The target is a DUF4348 domain-containing protein from Porphyromonas.

Target sequence: MRHFLFFGLFLSILFAACNKNNVEEFDLFMKQFNEDLSFQKSRVIFPLKYEGYDIETDSLMLQEIPEEEWEEVDLSWDPSYKTRETDAYDREIIERKDTTIVHFQGVNNGINLEAVFVCKEGKWFLLHLSDRSM

Starting minibinder sequence: GPEELVKYLLNQMSASVKKLAKENPNNIDKFIRKFAKLLVIKYRMQGVTDLELIREVSRELAEAYSKYKPLSEEEIDELVRQAVEFMKEQ

Structure prediction before any mutation:
Amino acid sequence: MRHFLFFGLFLSILFAACNKNNVEEFDLFMKQFNEDLSFQKSRVIFPLKYEGYDIETDSLMLQEIPEEEWEEVDLSWDPSYKTRETDAYDREIIERKDTTIVHFQGVNNGINLEAVFVCKEGKWFLLHLSDRSM
Amino acid sequence: GPEELVKYLLNQMSASVKKLAKENPNNIDKFIRKFAKLLVIKYRMQGVTDLELIREVSRELAEAYSKYKPLSEEEIDELVRQAVEFMKEQ
Repeated sequence: MRHFLFFGLFLSILFAACNKNNVEEFDLFMKQFNEDLSFQKSRVIFPLKYEGYDIETDSLMLQEIPEEEWEEVDLSWDPSYKTRETDAYDREIIERKDTTIVHFQGVNNGINLEAVFVCKEGKWFLLHLSDRSM
Repeated sequence: GPEELVKYLLNQMSASVKKLAKENPNNIDKFIRKFAKLLVIKYRMQGVTDLELIREVSRELAEAYSKYKPLSEEEIDELVRQAVEFMKEQ
């Protein structure tokens, strides 16, 4: 008679595994990410991989940004950004199994930004940032 | 004419000039050089080769973007001179 307690414990472990579907909502994460700069920094994977177009050398410059050199970013967007008179841009979100890619493409301008987020233990983190704007 | 080109480029370059100003907050010479190179890229994309048009449009854009990073008249003159010089270097 051994051992319904083990079966019950084993079943609890299975239900904890099912809770992996409780990944925080990306849109709610992004709202907090853009509104709370202390939270923003806490959700960046350092050193942050950064790709920037360097106009002086006409080339892509790859670098890693350490935590002590972090500067806040603003990745907010709503539909009015697509039609405003200056610096209008559209947003595309590409969702994959454990990554979400946010791409901003200028409307009649040179804006070209991309942010790659990864899901770790149900939470989103910024892994890669690219600014190819011209 | 020049007013239409200024209006078009003002929208096209706004985010890039803002970024250049942020990247070079204490290095005016580097900001001017990068701004001039940006102008040349845009003129070549638009097929603009008339140096007097380039001089006029570059000055108007530099003046309009002073809201992102103030430039003196001498600094605007230097920016315009570099844009013209870079255009000649094909």

All structures and binding outcomes here come from computational prediction, and none has been measured.

## Design 1: positions 12 and 15

Think of glutamine 12 to isoleucine with alanine 15 to methionine as a large downgrade to predicted binding. In the binder's first helix, Gln12 hydrogen-bonds to the backbone of target Asn108, while Ala15 rests against target Ile111 and bonds through its backbone to target Asp87. Isoleucine has no polar side chain, and methionine needs more room. Either could matter, as the design has no reliable pose. The starting sequence remains the template, the best design so far.

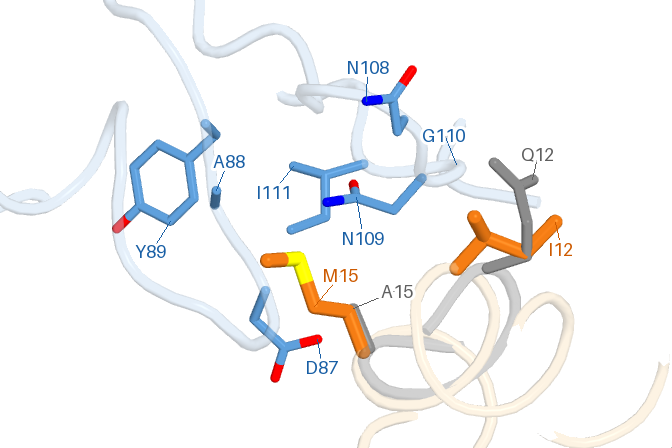
Glutamine 12 to isoleucine and alanine 15 to methionine, overlaid on the template's pose, with old side chains gray, new ones orange and target residues, including Asp87, Asn108 and Ile111, blue. In every panel, a dashed line is a polar contact in that particular model; the discussion ignores those that don't recur across predictions.

## Design 2: positions 16 and 30

Once serine 16 to proline and lysine 30 to tyrosine are made, the predicted interaction is severely undermined. Binder Ser16 hydrogen-bonds to the backbone of Met134, the target's last residue, whereas binder Lys30 only grazes target Glu56. Proline removes the hydroxyl and tends to distort helices, making it the likelier cause, though no dependable pose is available to check this.

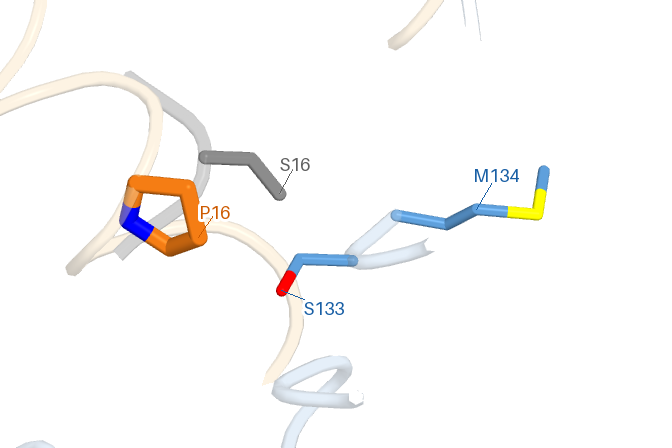
Serine 16 to proline, overlaid on the template's pose near target Ser133 and Met134.

## Design 3: positions 37 and 41

Lysine 37 to histidine with isoleucine 41 to lysine, when compared with the template, produces tighter predicted binding. Both sit in the binder's second helix. His37 gives up the lysine's hydrogen bond to the backbone of target Glu56, but lies against both that residue and target Ile55.

Binder Lys41 keeps the isoleucine's packing with target Ile55 and Met134, and adds a hydrogen bond to Tyr53 and a salt bridge to Asp58. Lysine's greasy stem and charged tip seem suited to a hydrophobic patch with an acidic edge. The mutations share the credit, and this design becomes the template.

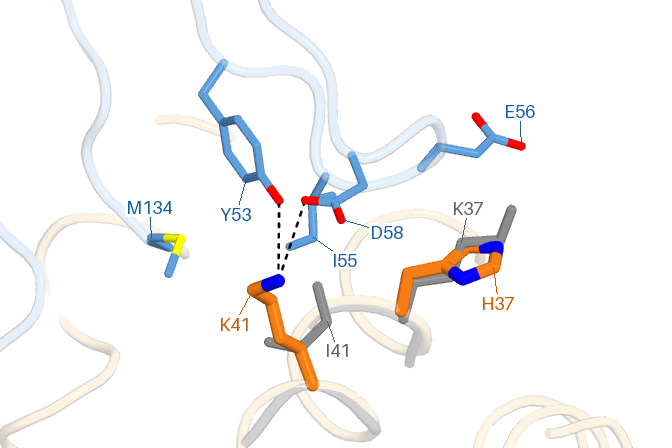
Lysine 37 to histidine and isoleucine 41 to lysine, with target Tyr53, Ile55, Glu56, Asp58 and Met134.

## Design 4: positions 15 and 23

Think of alanine 15 to arginine with glutamate 23 to glutamine as a major setback for predicted binding. Binder Glu23 has no stable contact to lose, which points to position 15. Arginine might look like a partner for target Asp87, but probably cannot fit where alanine meets target Ile111. The model finds no convincing placement for this binder.

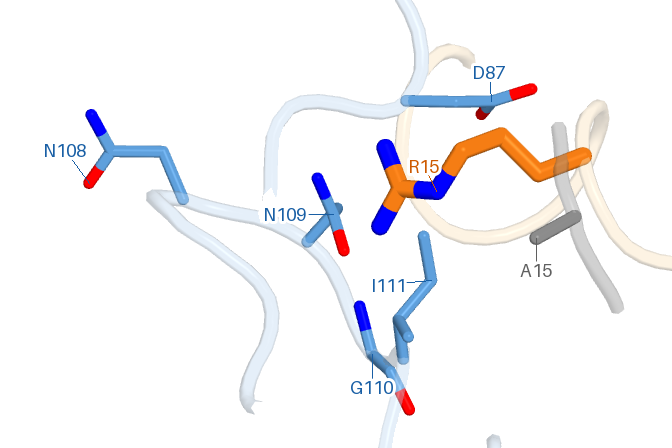
Alanine 15 to arginine, overlaid on the template's pose near target Asp87 and Ile111.

## Design 5: position 38

Once leucine 38 is changed to isoleucine, the modelled interaction is badly weakened. The template's Leu38, in the second helix, packs against target Ile55 and Met134, and this mutation alone leaves the pose uncertain. Isoleucine is equally large and similarly hydrophobic, but branches closer to the backbone and favors helices less. Shape therefore appears to matter here.

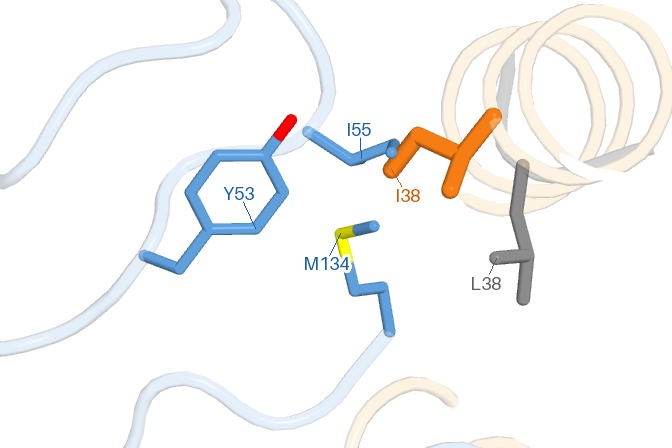
Leucine 38 to isoleucine, overlaid on the template's pose near target Tyr53, Ile55 and Met134.

## Design 6: positions 19 and 45

Lysine 19 to methionine with methionine 45 to arginine produces much looser predicted binding than the template. Binder Lys19 lies against target Asp131 and forms a salt bridge that neutral methionine cannot replace. Binder Met45 has no steady contact in this template. The missing charge is a plausible cause, but without a trustworthy pose the new arginine cannot be excluded.

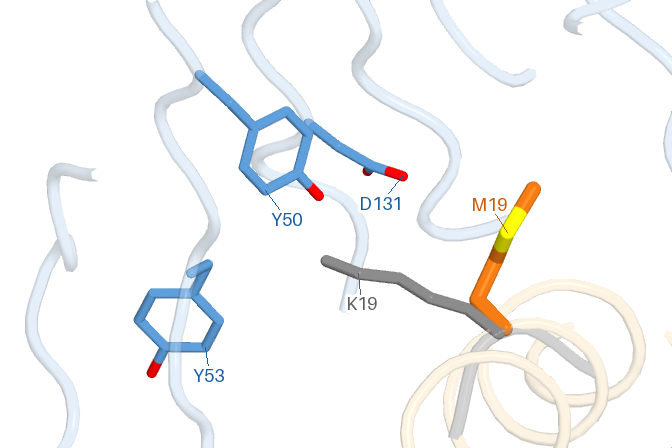
Lysine 19 to methionine, overlaid on the template's pose near target Tyr50, Tyr53 and Asp131.

## Design 7: positions 8 and 37

Think of tyrosine 8 to isoleucine with histidine 37 to lysine as a downgrade to expected binding. Binder position 8 makes no lasting contact either way. The restored Lys37 forms a salt bridge with target Glu56 but lacks the histidine's packing on target Ile55. Binder Lys41 also loses Ile55, and Leu38 loses target Met134. Hydrophobic coverage may be worth more here than another charge pair, although position 8 could contribute indirectly. The template keeps His37.

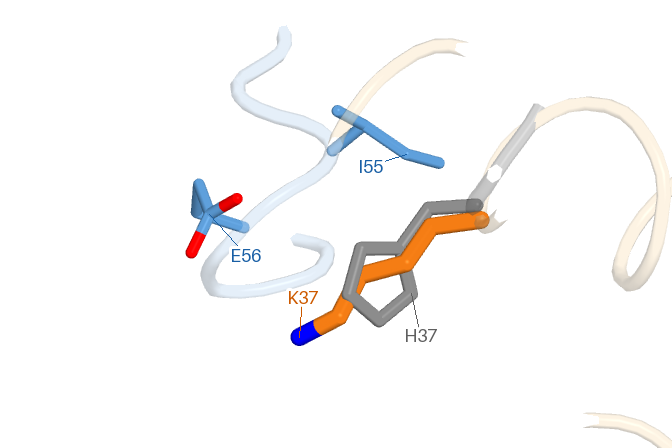
Histidine 37 to lysine, with target Ile55 and Glu56.

## Design 8: positions 19 and 41

Once lysine 19 to isoleucine and lysine 41 to methionine are made, the predicted interaction is sharply undermined. The binder can no longer form its salt bridges to target Asp131 and Asp58, or the hydrogen bond from position 41 to target Tyr53. No credible pose emerges. Hydrophobic side chains seem poor partners for these acidic groups, though the two losses cannot be separated.

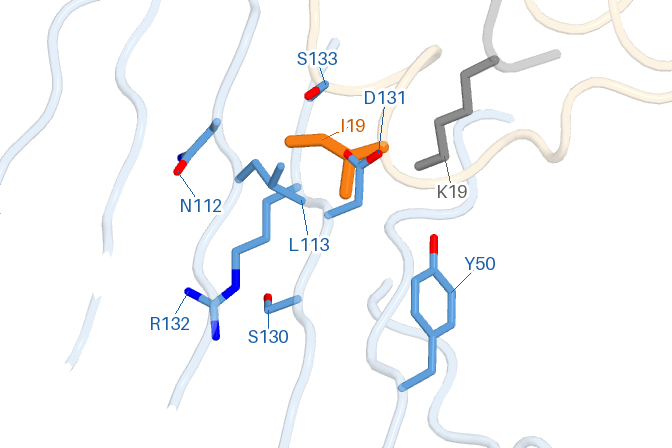
Lysine 19 to isoleucine, overlaid on the template's pose near target Tyr50 and Asp131.

## Design 9: position 42

Lysine 42 to glycine, when compared with the template, produces tighter predicted binding. In the binder's second helix, Lys42 hydrogen-bonds to the backbone of target Met134, which glycine only brushes. Binder Met13 now packs on Met134, and Lys41 shifts its packing from target Ile55 to Asp58.

Removing the side chain may let the target's chain end settle against the binder. The gain comes despite the lost hydrogen bond and a lost salt bridge between binder Lys34 and target Asp54. Gly42 joins the template.

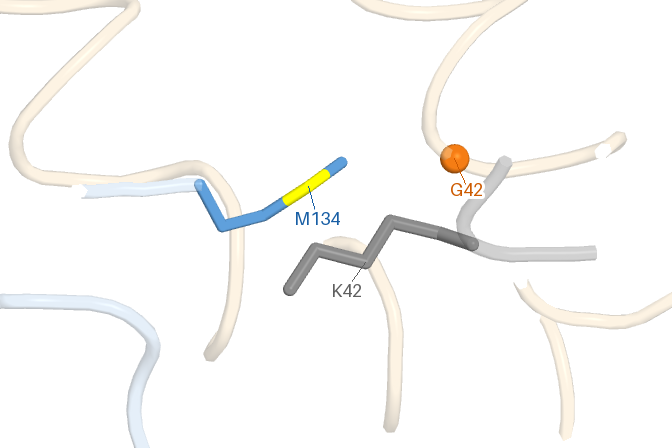
Lysine 42 to glycine, with target Met134.

## Design 10: positions 16 and 33

Think of serine 16 to asparagine with arginine 33 to leucine as a steep downgrade to computed binding. Binder Arg33, in the second helix, packs and pairs with target Glu56, and leucine removes its charge. Asparagine can form hydrogen bonds, but may be too large to copy the one from binder Ser16 to target Met134. The pose is too uncertain to show which matters more.

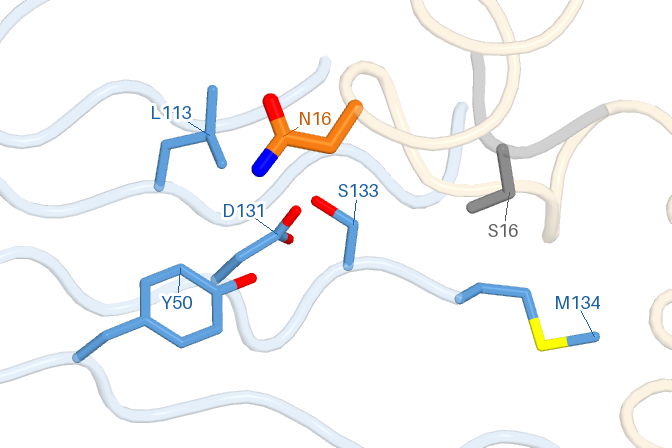
Serine 16 to asparagine, overlaid on the template's pose near target Asp131, Ser133 and Met134.

## Design 11: position 15

Once alanine 15 to methionine is made on its own, the predicted interaction is greatly weakened. Binder Met15 packs against target Asp87 and Ile111, but the backbone hydrogen bond to Asp87 disappears. The larger side chain probably holds the helix away from that target loop. This isolates a cost of methionine and fits the earlier result with arginine.

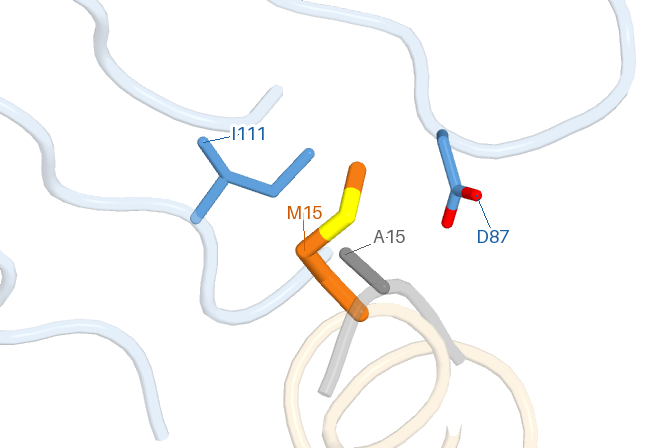
Alanine 15 to methionine, with target Asp87 and Ile111.

## Design 12: positions 12 and 33

Glutamine 12 to tryptophan with arginine 33 to asparagine produces far looser predicted binding than the template. Binder Trp12 packs on target Asn109 and Met134, but loses the backbone-to-backbone hydrogen bond that Gln12 makes with target Gly110. Binder Met13 and Met45 both lose Met134, perhaps displaced by the bulky ring. Binder Asn33, short and neutral, hardly reaches target Glu56, so both mutations carry a plausible cost.

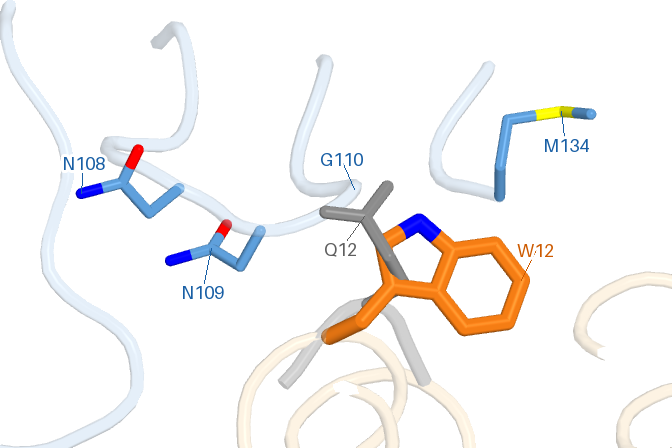
Glutamine 12 to tryptophan, with target Asn109, Gly110 and Met134.

## Design 13: positions 42 and 67

Think of glycine 42 to phenylalanine with lysine 67 to leucine as a large loss of predicted binding. Binder Phe42 packs on target Met134, but binder Met13 loses that residue and Gln12 loses target Asn109 and Gly110. The ring seems to disturb the fit of the first helix. In the third helix, Leu67 gives up only a faint contact with target Thr86, making it the less likely cause.

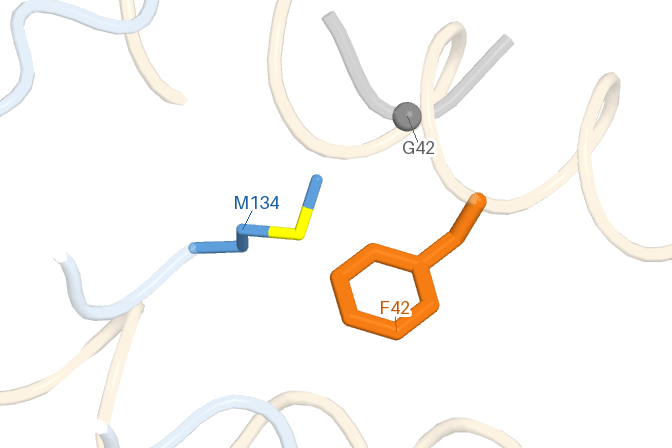
Glycine 42 to phenylalanine, with target Met134.

## Design 14: positions 10 and 43

Once leucine 10 to glutamate and tyrosine 43 to phenylalanine are made, the predicted interaction is strengthened. Neither binder position touches the target consistently, before or after. Elsewhere, binder Lys18 regains a salt bridge to target Asp87. A subtle change in how the helices sit is possible, but contacts at the mutated sites do not explain the gain. Both mutations enter the template.

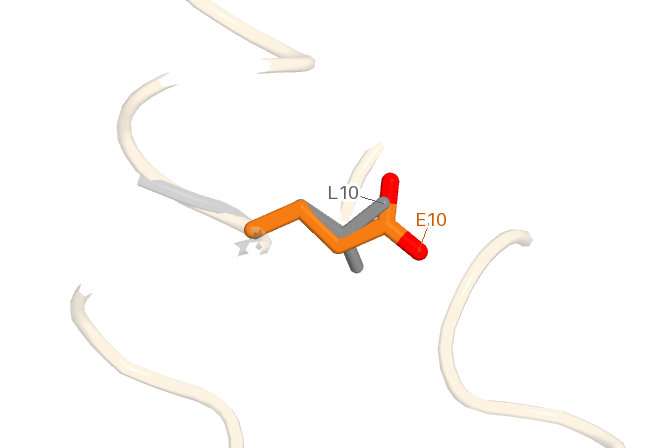
Leucine 10 to glutamate, with no target residue close enough to be drawn.

## Design 15: positions 15 and 42

Alanine 15 to phenylalanine with glycine 42 to tyrosine, when compared with the template, produces much weaker predicted binding. Aromatic rings replace small binder residues beside target Asp87 and Ile111 at one site and Met134 at the other. The model cannot place this binder with confidence. Crowding at either site would fit the earlier results.

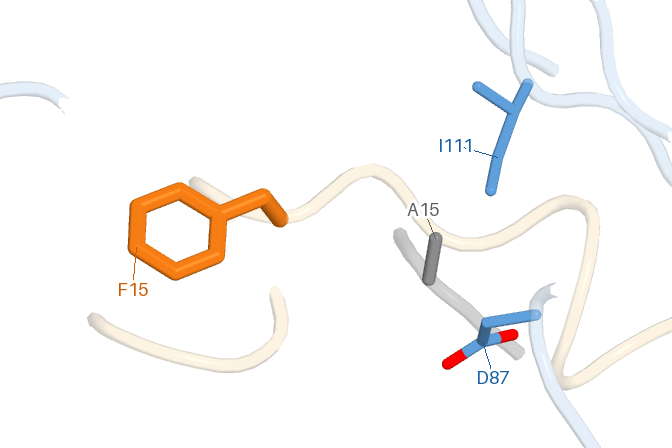
Alanine 15 to phenylalanine, overlaid on the template's pose near target Asp87 and Ile111.

## Design 16: positions 11 and 15

Think of asparagine 11 to glutamine with alanine 15 to methionine as a major downgrade to modelled binding. Binder position 11 only skims target Asn108 and Asn109 with either side chain. Binder Met15 again gains packing on target Asp87 while losing the backbone hydrogen bond to it. Given its effect alone, methionine probably accounts for the drop.

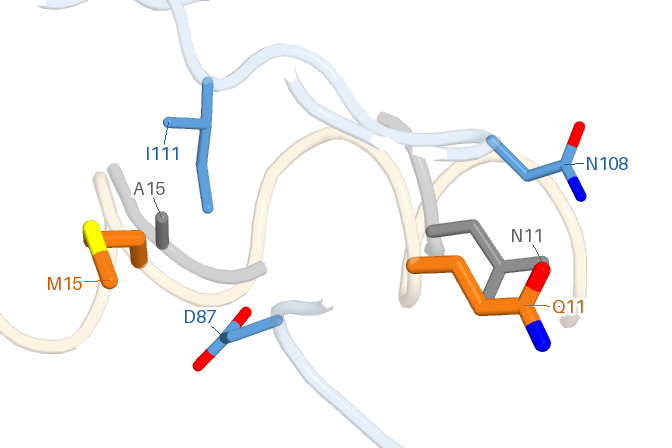
Asparagine 11 to glutamine and alanine 15 to methionine, with target Asp87, Asn108 and Ile111.

## Design 17: positions 16 and 79

Once serine 16 to glycine and leucine 79 to isoleucine are made, the expected interaction is heavily undermined. Binder Gly16 still hydrogen-bonds to target Met134, now backbone to backbone, while binder Gln12 loses its packing there. Position 79, in the binder's fourth helix, makes no steady target contact. Both mutations could destabilize their helices, but the contacts, some gained and some lost, do not clearly explain so large a drop.

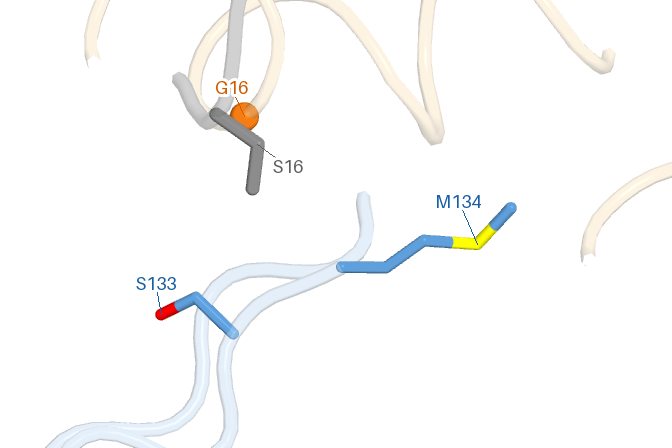
Serine 16 to glycine, with target Ser133 and Met134.

## Design 18: position 42

Glycine 42 to alanine produces looser predicted binding than the template. Both binder residues make only marginal contact with target Met134, so the contacts offer no explanation. Alanine normally suits a helix better, which suggests that even a methyl group is unwelcome here, as the larger side chains appear to be. The template keeps Gly42.

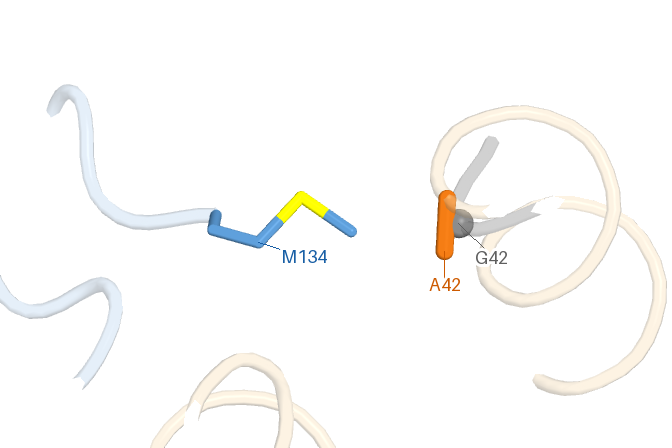
Glycine 42 to alanine, with target Met134.

## What this target wants

Design 14 is the best overall, with far better predicted binding than the start and a confidently modelled interface. It carries leucine 10 to glutamate, lysine 37 to histidine, isoleucine 41 to lysine, lysine 42 to glycine and tyrosine 43 to phenylalanine.

Final sequence: GPEELVKYLENQMSASVKKLAKENPNNIDKFIRKFAHLLVKGFRMQGVTDLELIREVSRELAEAYSKYKPLSEEEIDELVRQAVEFMKEQ

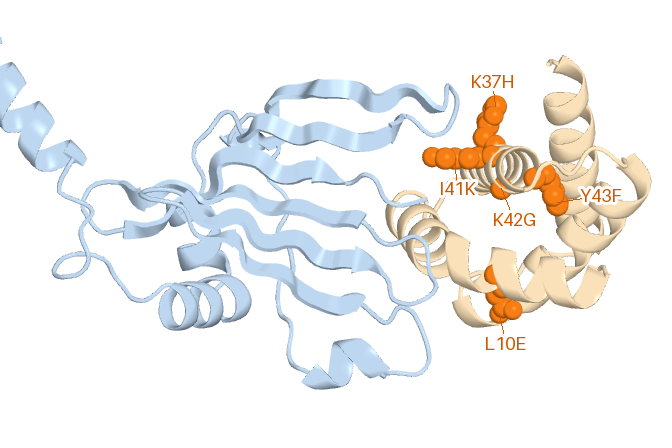
The final complex, with the target pale blue, the binder pale orange and side chains that differ from the start as orange spheres.

The predictions favor a binder whose first two helices fit closely around the target's loops and chain end. Binder Gln12, Met13 and Met45 pack on target Met134, and Ser16 hydrogen-bonds to its backbone. Small residues are preferred at two binder sites: alanine at 15, whose backbone joins Ser14 in bonding to target Asp87, and glycine at 42. Target Ile55 is covered by binder Lys34, His37 and Leu38, with leucine strongly preferred over isoleucine.

Around this packing, the models favor positive binder side chains facing the target's acids: Lys18 with Asp87, Lys19 with Asp131, Arg33 with Glu56 and Lys41 with Asp58. Support for these, and for Gln12, Ser16 and His37, comes from contacts and paired mutations, so their individual worth is less certain. Binder Glu10 and Phe43 are favored together, for reasons that remain unclear.

The predictions argue against adding bulk at binder positions 15 and 42, replacing Ser16, stripping charge from the salt bridges, or trading a backbone hydrogen bond for extra packing.